The starting design is a 124-residue nanobody (VHH) modelled against a DUF1413 domain-containing protein from Bacillota.

Target sequence: MIITSETSLSDLFEIAIKATKDLSPNEEFIVKDLFRGFEWNRIPKGNRTKLGSQFFTYVNSNKCENIIALGKTAQNQQRYKSTI

Starting nanobody: DVQLVESGGGLVQAGGSLRLSCAASGFTFGDSTMYWGRQAPGKGREWVSGIKQGKDTTAYASSVKGRFTISRDNAKNTLYLQMNNLKPEDTALYYCARLVWDESGGGIDSYFHWGQGTQVTVSS

In silico complex, binder last:
Amino acid sequence: MIITSETSLSDLFEIAIKATKDLSPNEEFIVKDLFRGFEWNRIPKGNRTKLGSQFFTYVNSNKCENIIALGKTAQNQQRYKSTI
Amino acid sequence: DVQLVESGGGLVQAGGSLRLSCAASGFTFGDSTMYWGRQAPGKGREWVSGIKQGKDTTAYASSVKGRFTISRDNAKNTLYLQMNNLKPEDTALYYCARLVWDESGGGIDSYFHWGQGTQVTVSS
Repeated sequence: MIITSETSLSDLFEIAIKATKDLSPNEEFIVKDLFRGFEWNRIPKGNRTKLGSQFFTYVNSNKCENIIALGKTAQNQQRYKSTI
Repeated sequence: DVQLVESGGGLVQAGGSLRLSCAASGFTFGDSTMYWGRQAPGKGREWVSGIKQGKDTTAYASSVKGRFTISRDNAKNTLYLQMNNLKPEDTALYYCARLVWDESGGGIDSYFHWGQGTQVTVSS
């Protein structure tokens, strides 16, 4: 799927979840890291914020078994770690 | 009001073991991801370990992996840290924490709520 400024939040979320399957064990990341740089730049800021919130909620739910939230970066971005 | 009360710290020789406990109250413990952090003299607070609501989903800082084991007892609202093969560099004030967040302001505003800590001192 080609990401554009009109790509839906649900599609962006599914893309993010799929990207986590390629993480190595113990790899630390922020949501931005789950997209190629040019893909991330296409996402409107409002949707970046909503995607971050949706991903955070998913990670802290009982449906996510392999990712744990960590503290934030110096730029106030939520960090995560793959446990598997 | 949320309270996190750590205990079980003390003085131990290198190679020894300690088990830390954290008694939690004022929130739904079984629904929360729980964490241990530590602060050594002259250093900032560092993340040590975390455990999700399920007891099988754990993560560790590389410096403690294989030596420390995080666990929880949701019936007792208690978080544990078993520390084995302790080293002088493990000397620190150890804190338990939970992640707190709200969704106002168009995004997630998250932070850790830390306890007061329990001192662990490892002598050579």

All structures, and all judgements of whether binding rises, falls or holds, are computed rather than measured. Numbering is sequential along each chain and follows no antibody scheme. Target residues are labelled as such, and all others belong to the binder.

The nanobody sits across a helix and the neighbouring strands. In CDR3, L99, W101, I108 and S110 gather around target F56 on the helix, while F112 rests on target L70 and G71. In CDR2, K52, Q53 and T57 hydrogen-bond to the target backbone between the end of the helix and the next strand. T33 and Y35 of CDR1 cover target I68, and framework W47 lies against target L70 and K81. Each round modifies the template, meaning the best design so far.

## Round 1: F112I

Following F112I, the complex shows improved predicted binding. The CDR3 phenylalanine lies against target L70 and G71, which isoleucine only grazes, while A59 gains contact with target K81. A smaller hydrophobic side chain may let the binder settle better against the strands. F112I is carried forward.

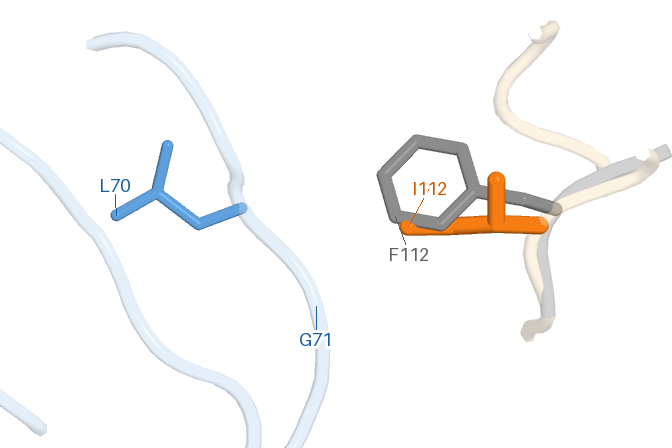
F112I beside target L70 and G71, with the old side chain in gray, the new one in orange and target residues in blue. These views use one predicted model apiece and draw its polar contacts as dashes; the discussion ignores those that don't recur across predictions.

## Round 2: Y111S

Y111S is predicted to reduce binding sharply. The CDR3 tyrosine has no persistent target contact, and serine only brushes target K72. Elsewhere, W47 and A59 leave target K81, and T57 loses its hydrogen bond to the backbone of target E65, although T33 and W101 gain contacts on the helix. The effect appears indirect, and the template is unchanged.

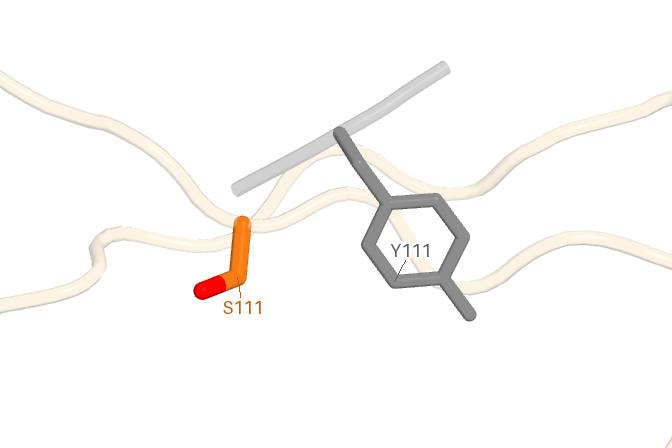
Y111S, with no target residue near enough to be drawn.

## Round 3: I51F

With I51F, the binder is expected to grip the target far less well. I51 in CDR2 makes only marginal contact with target I68, and the variant cannot be placed reliably on the target. The larger ring may disturb the loop that presents K52, but no contacts are available to confirm this. I51 stays.

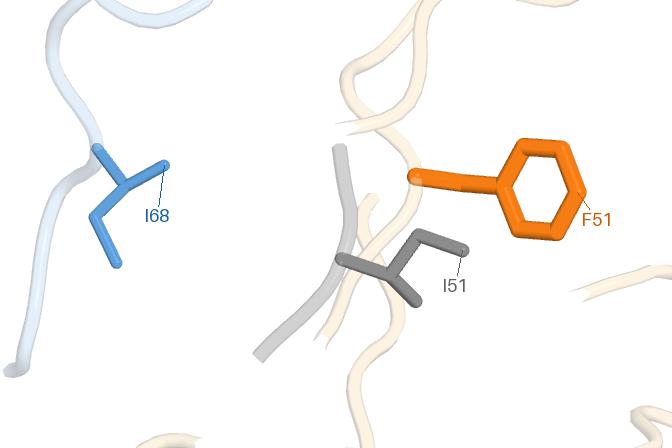
I51F beside target I68.

## Round 4: F29V/Q53R/A59F/Y111S

F29V/Q53R/A59F/Y111S is favorable for predicted binding. In CDR2, A59 touches only target K81, whereas phenylalanine spans target I68, L70 and K81, a largely nonpolar strand surface suited to a ring. R53 keeps the glutamine's hydrogen bond to the backbone of target N60 and also leans on that residue. Positions 29 and 111 have no lasting target contact before or after. K52 gains contact with target E65 and K55 with target N62, while T33 leaves target I68 and W47 leaves target K81.

A59F is a plausible contributor, but no replacement can be credited separately. Y111S, damaging alone, is evidently tolerated in this company. All four enter the template.

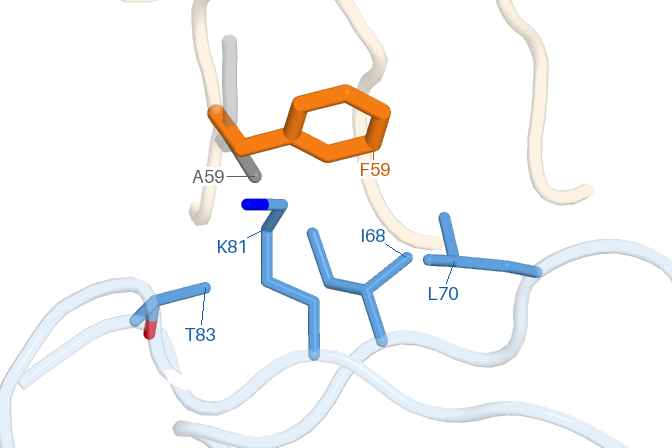
A59F among target I68, L70, K81 and T83.

## Round 5: W101S

Predicted affinity after W101S stands far below that of the template. The CDR3 tryptophan covers target F56 and N60, a helical turn apart. Serine reaches only target F56, and R53 loses its hydrogen bond to the backbone of target N60. A broad side chain seems necessary to bridge this stretch of helix, and W101 is retained.

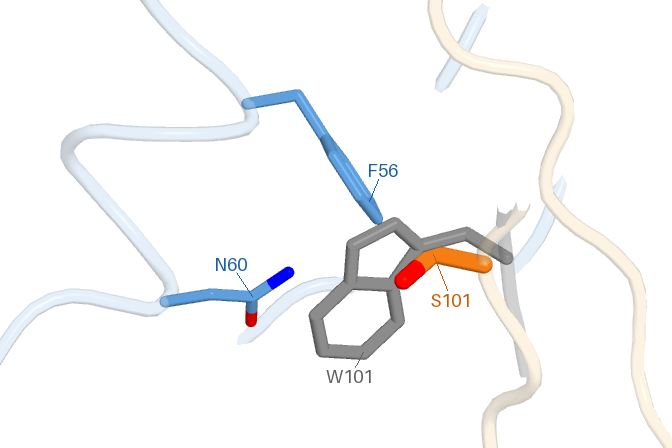
W101S beside target F56 and N60.

## Round 6: R53K

Following R53K, modelled binding is essentially unchanged. Arginine rests on target N60 and hydrogen-bonds to its backbone, whereas lysine hardly reaches it. These contacts therefore seem to contribute little, at least when a long, positive side chain remains. The template keeps R53.

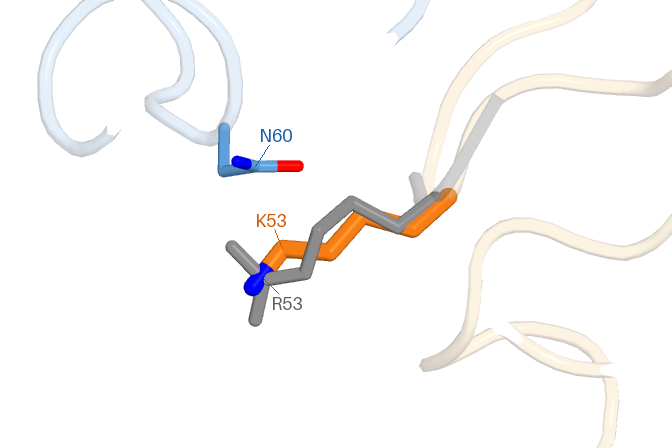
R53K beside target N60.

## Round 7: I112H

I112H is predicted to weaken binding greatly. In the current template I112 sits against target G71, and the histidine variant has no dependable placement. Glycine leaves the strand backbone accessible, and a compact aliphatic group may fit there better than phenylalanine or the more polar histidine ring. I112 stays.

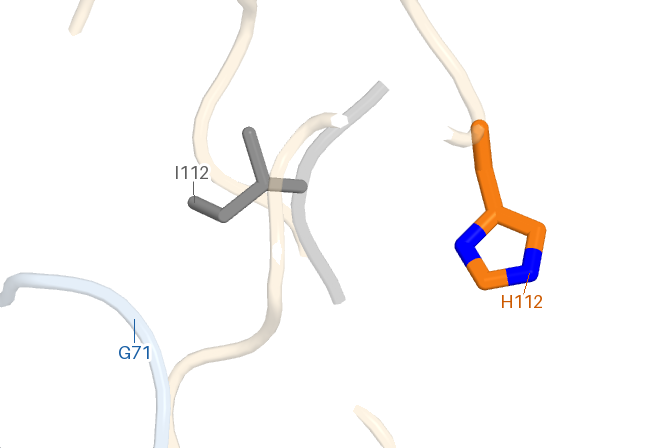
I112H beside target G71, with the variant laid onto the template's pose.

## Round 8: W101Y

With W101Y, the binder is expected to hold the target less tightly. Tyrosine still covers target F56 and N60, but R53 no longer leans on target N60, and the backbone hydrogen bond of I108 moves from target S53 to target K72. The penalty is milder than with serine, suggesting that a smaller aromatic ring partly substitutes for the indole. W101 remains.

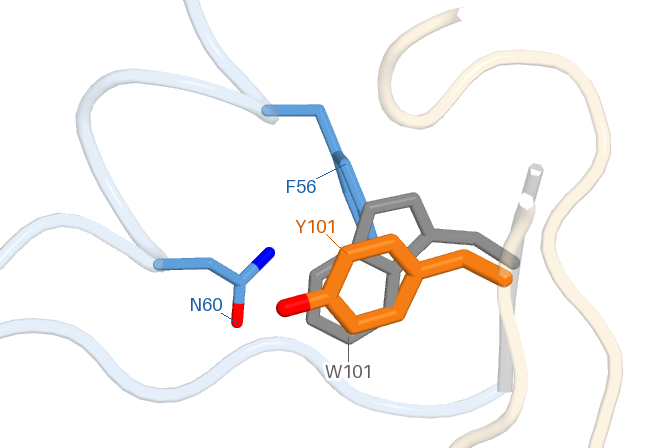
W101Y beside target F56 and N60.

## Round 9: S110Y

S110Y is strongly unfavorable for computed binding. The CDR3 serine fits against target F56 and hydrogen-bonds to target Q78. With tyrosine, the binder adopts a different pose in which this residue meets target N66 and I84. The original site probably has room for a small hydroxyl side chain but not a phenol, and the replacement is dropped.

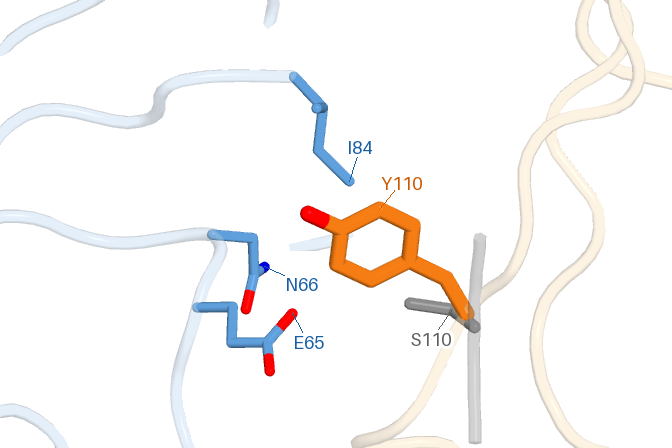
S110Y with target E65, N66 and I84, the template being laid onto the variant's pose.

## Round 10: G30N

Predicted affinity after G30N stands above that of the template. Neither residue at this CDR1 position makes sustained contact with the target. Elsewhere, T57 gains a hydrogen bond to target E65 and D109 forms a salt bridge with target K72, while I108 loses its backbone hydrogen bond to target S53. Replacing a flexible glycine may adjust how the loops sit, although the contacts do not show how. G30N is carried forward.

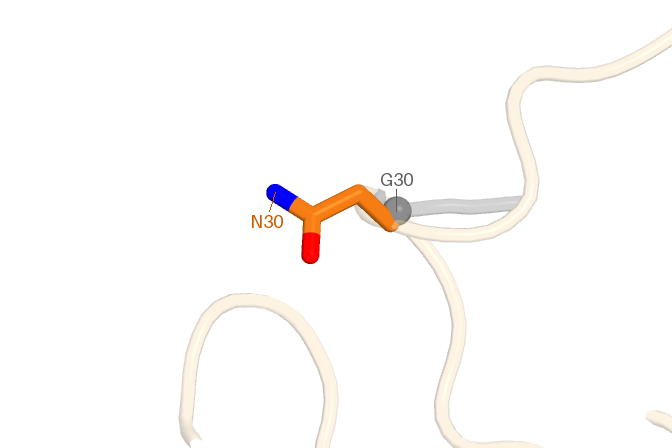
G30N, with no target residue near enough to be drawn.

## Round 11: L99S

Following L99S, the complex shows severely impaired predicted binding. The CDR3 leucine presses against target F56, and no reliable pose emerges with serine. A short polar side chain probably leaves a gap in the hydrophobic cluster around that ring. L99 is retained.

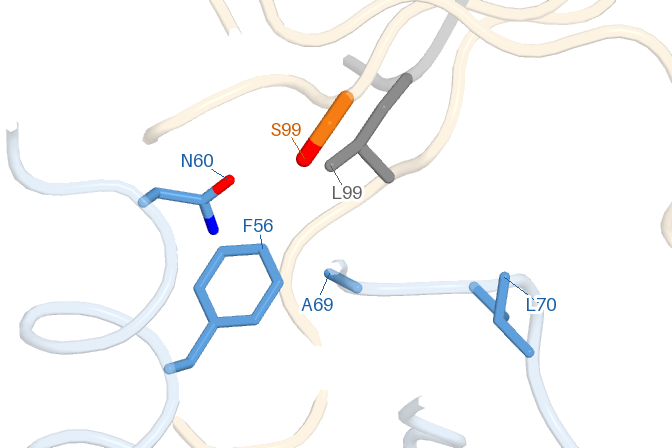
L99S with target F56, N60, A69 and L70.

## Round 12: K55H

K55H is predicted to reduce binding. In the template, this CDR2 lysine runs along target N62, hydrogen-bonds to its backbone and forms a salt bridge with target E65. Histidine merely rests on target E65, and T57 also loses a hydrogen bond to that glutamate. Shorter and mostly uncharged, histidine likely lacks both the reach and the charge that suit this loop. K55 stays.

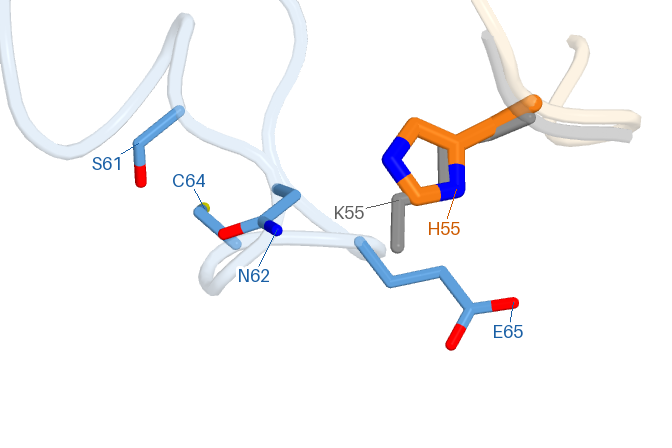
K55H with target S61, N62, C64 and E65.

## Round 13: G50S/T57D/T58G/I108A

With G50S/T57D/T58G/I108A, the modelled grip is far weaker. In the template, G50 and T58 only skim the target, T57 hydrogen-bonds to target E65 and touches target I68 and T83, and I108 covers target S53 and F56. The variant cannot be positioned with confidence. Aspartate may repel target E65, and alanine may uncover the helix, but the individual effects cannot be separated. None is kept.

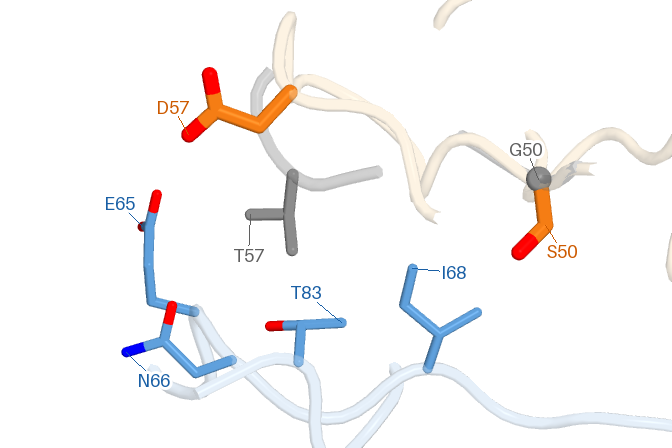
T57D and G50S with target E65, N66, I68 and T83, the variant being laid onto the template's pose.

## Round 14: T57V

T57V is unfavorable for predicted binding. Valine resembles threonine in shape and preserves the contacts with target I68 and T83, but the hydrogen bonds to target E65 disappear, as does the contact of K52 with that residue. This points to the threonine hydroxyl as the useful feature. T57 remains.

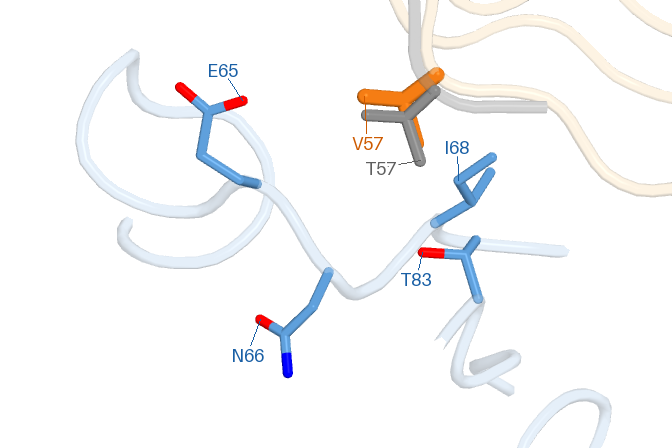
T57V with target E65, N66, I68 and T83.

## Round 15: G50I/K55S/I108W/S110Y

Computed affinity after G50I/K55S/I108W/S110Y falls far below that of the template. No trustworthy pose is obtained. The set adds bulk at G50, near target I68, and at I108 and S110, which flank target F56, and it removes the lysine that pairs with target E65. S110Y was damaging alone on an earlier template and may be so here, but its share is unknown. The set is discarded.

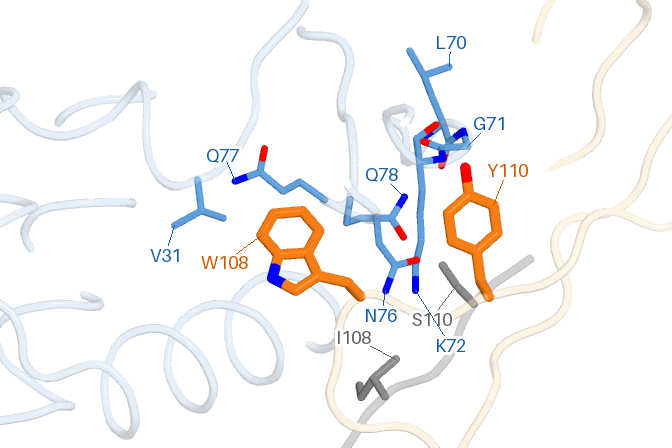
I108W and S110Y near target residues including L70, G71, K72 and Q78, with the variant laid onto the template's pose.

## Round 16: T33H

Following T33H, modelled binding is greatly impaired. The CDR1 threonine lightly touches target N60, I68 and A69. Histidine hydrogen-bonds to target N60 and lies against target I68, and the I108 backbone gains a hydrogen bond to target K72. However, T57 leaves target I68, S110 leaves target F56, and the salt bridge from D109 to target K72 breaks. The ring may gain its contacts by displacing more valuable ones. T33 stays.

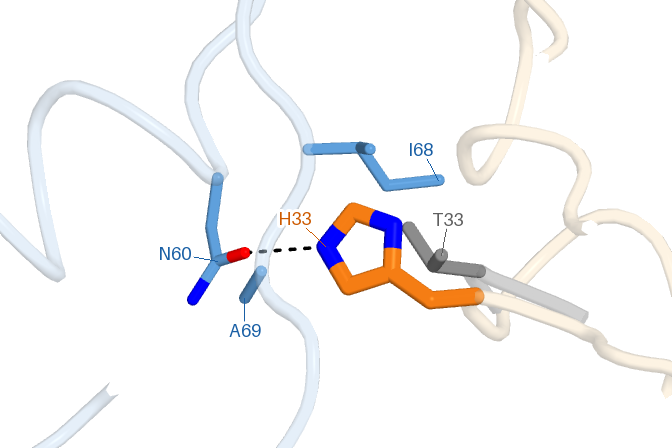
T33H with target N60, I68 and A69.

## Round 17: T33V

T33V is predicted to lower binding substantially. Of the threonine's light contacts, valine keeps only that with target N60. K52 and T57 each lose an interaction with target E65, and T57 leaves target I68. Since valine matches threonine in size and histidine offers polarity, the position seems to need small size and polarity together. The template is unchanged.

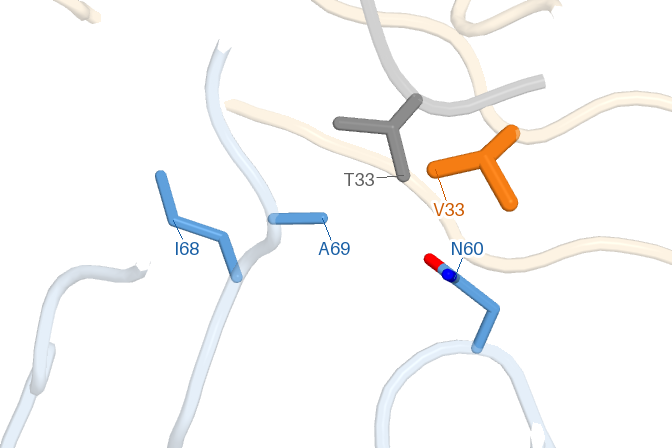
T33V with target N60, I68 and A69.

## Round 18: F59W

With F59W, the binder is expected to grip the target much more weakly. Tryptophan keeps contact with target I68 and K81 but exchanges target L70 for target T83. K52 loses its hydrogen bond to the backbone of target C64 and T57 leaves target I68, although I108 regains its backbone hydrogen bond to target S53. The indole may be too large to sit on this patch without shifting CDR2. F59 is retained.

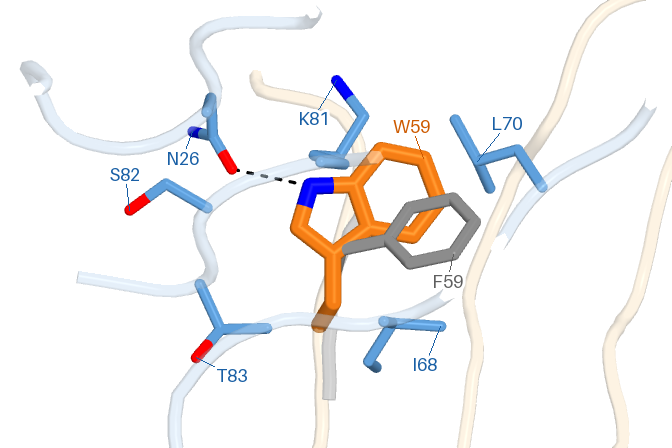
F59W with target N26, I68, L70, K81, S82 and T83.

## Final design and target preferences

The best design is the template from round 10, which carries F29V/G30N/Q53R/A59F/Y111S/F112I. It is predicted to bind far better than the starting design, and its interface is modelled with confidence.

Final sequence: DVQLVESGGGLVQAGGSLRLSCAASGFTVNDSTMYWGRQAPGKGREWVSGIKRGKDTTFYASSVKGRFTISRDNAKNTLYLQMNNLKPEDTALYYCARLVWDESGGGIDSSIHWGQGTQVTVSS

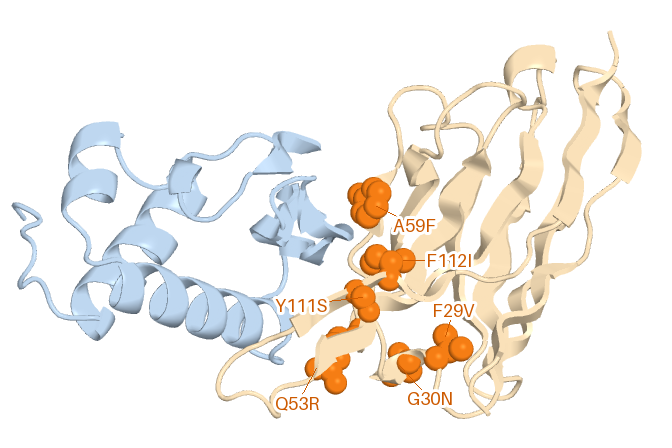
The whole final complex, with the target in pale blue, the binder in pale orange and side chains that differ from the start as orange spheres.

On the helix, the predictions favor a hydrophobic enclosure of target F56 by L99, W101 and I108, with tryptophan preferred over tyrosine or serine at 101. A small, polar S110 completes the enclosure and reaches target Q78. On the strands, they favor phenylalanine at 59 across target I68, L70 and K81, and aliphatic I112 against target G71. Y35, W47 and D109 add contacts with target A69, L70 and K72 respectively, although these binder positions were not varied.

Around the target loop containing N62 and E65, the predictions favor polar groups from CDR2: a long, positive K55 and a hydroxyl at T57, alongside K52, which hydrogen-bonds to the target backbone. Position 53 accepts arginine or lysine. Residues with little or no direct contact also matter, with asparagine preferred at 30, threonine at 33 and isoleucine at 51.

The predictions argue against larger rings at 33, 51 and 110, tryptophan at 59, polar replacements at 99 and 112, and loss of the hydroxyl at 33 or 57.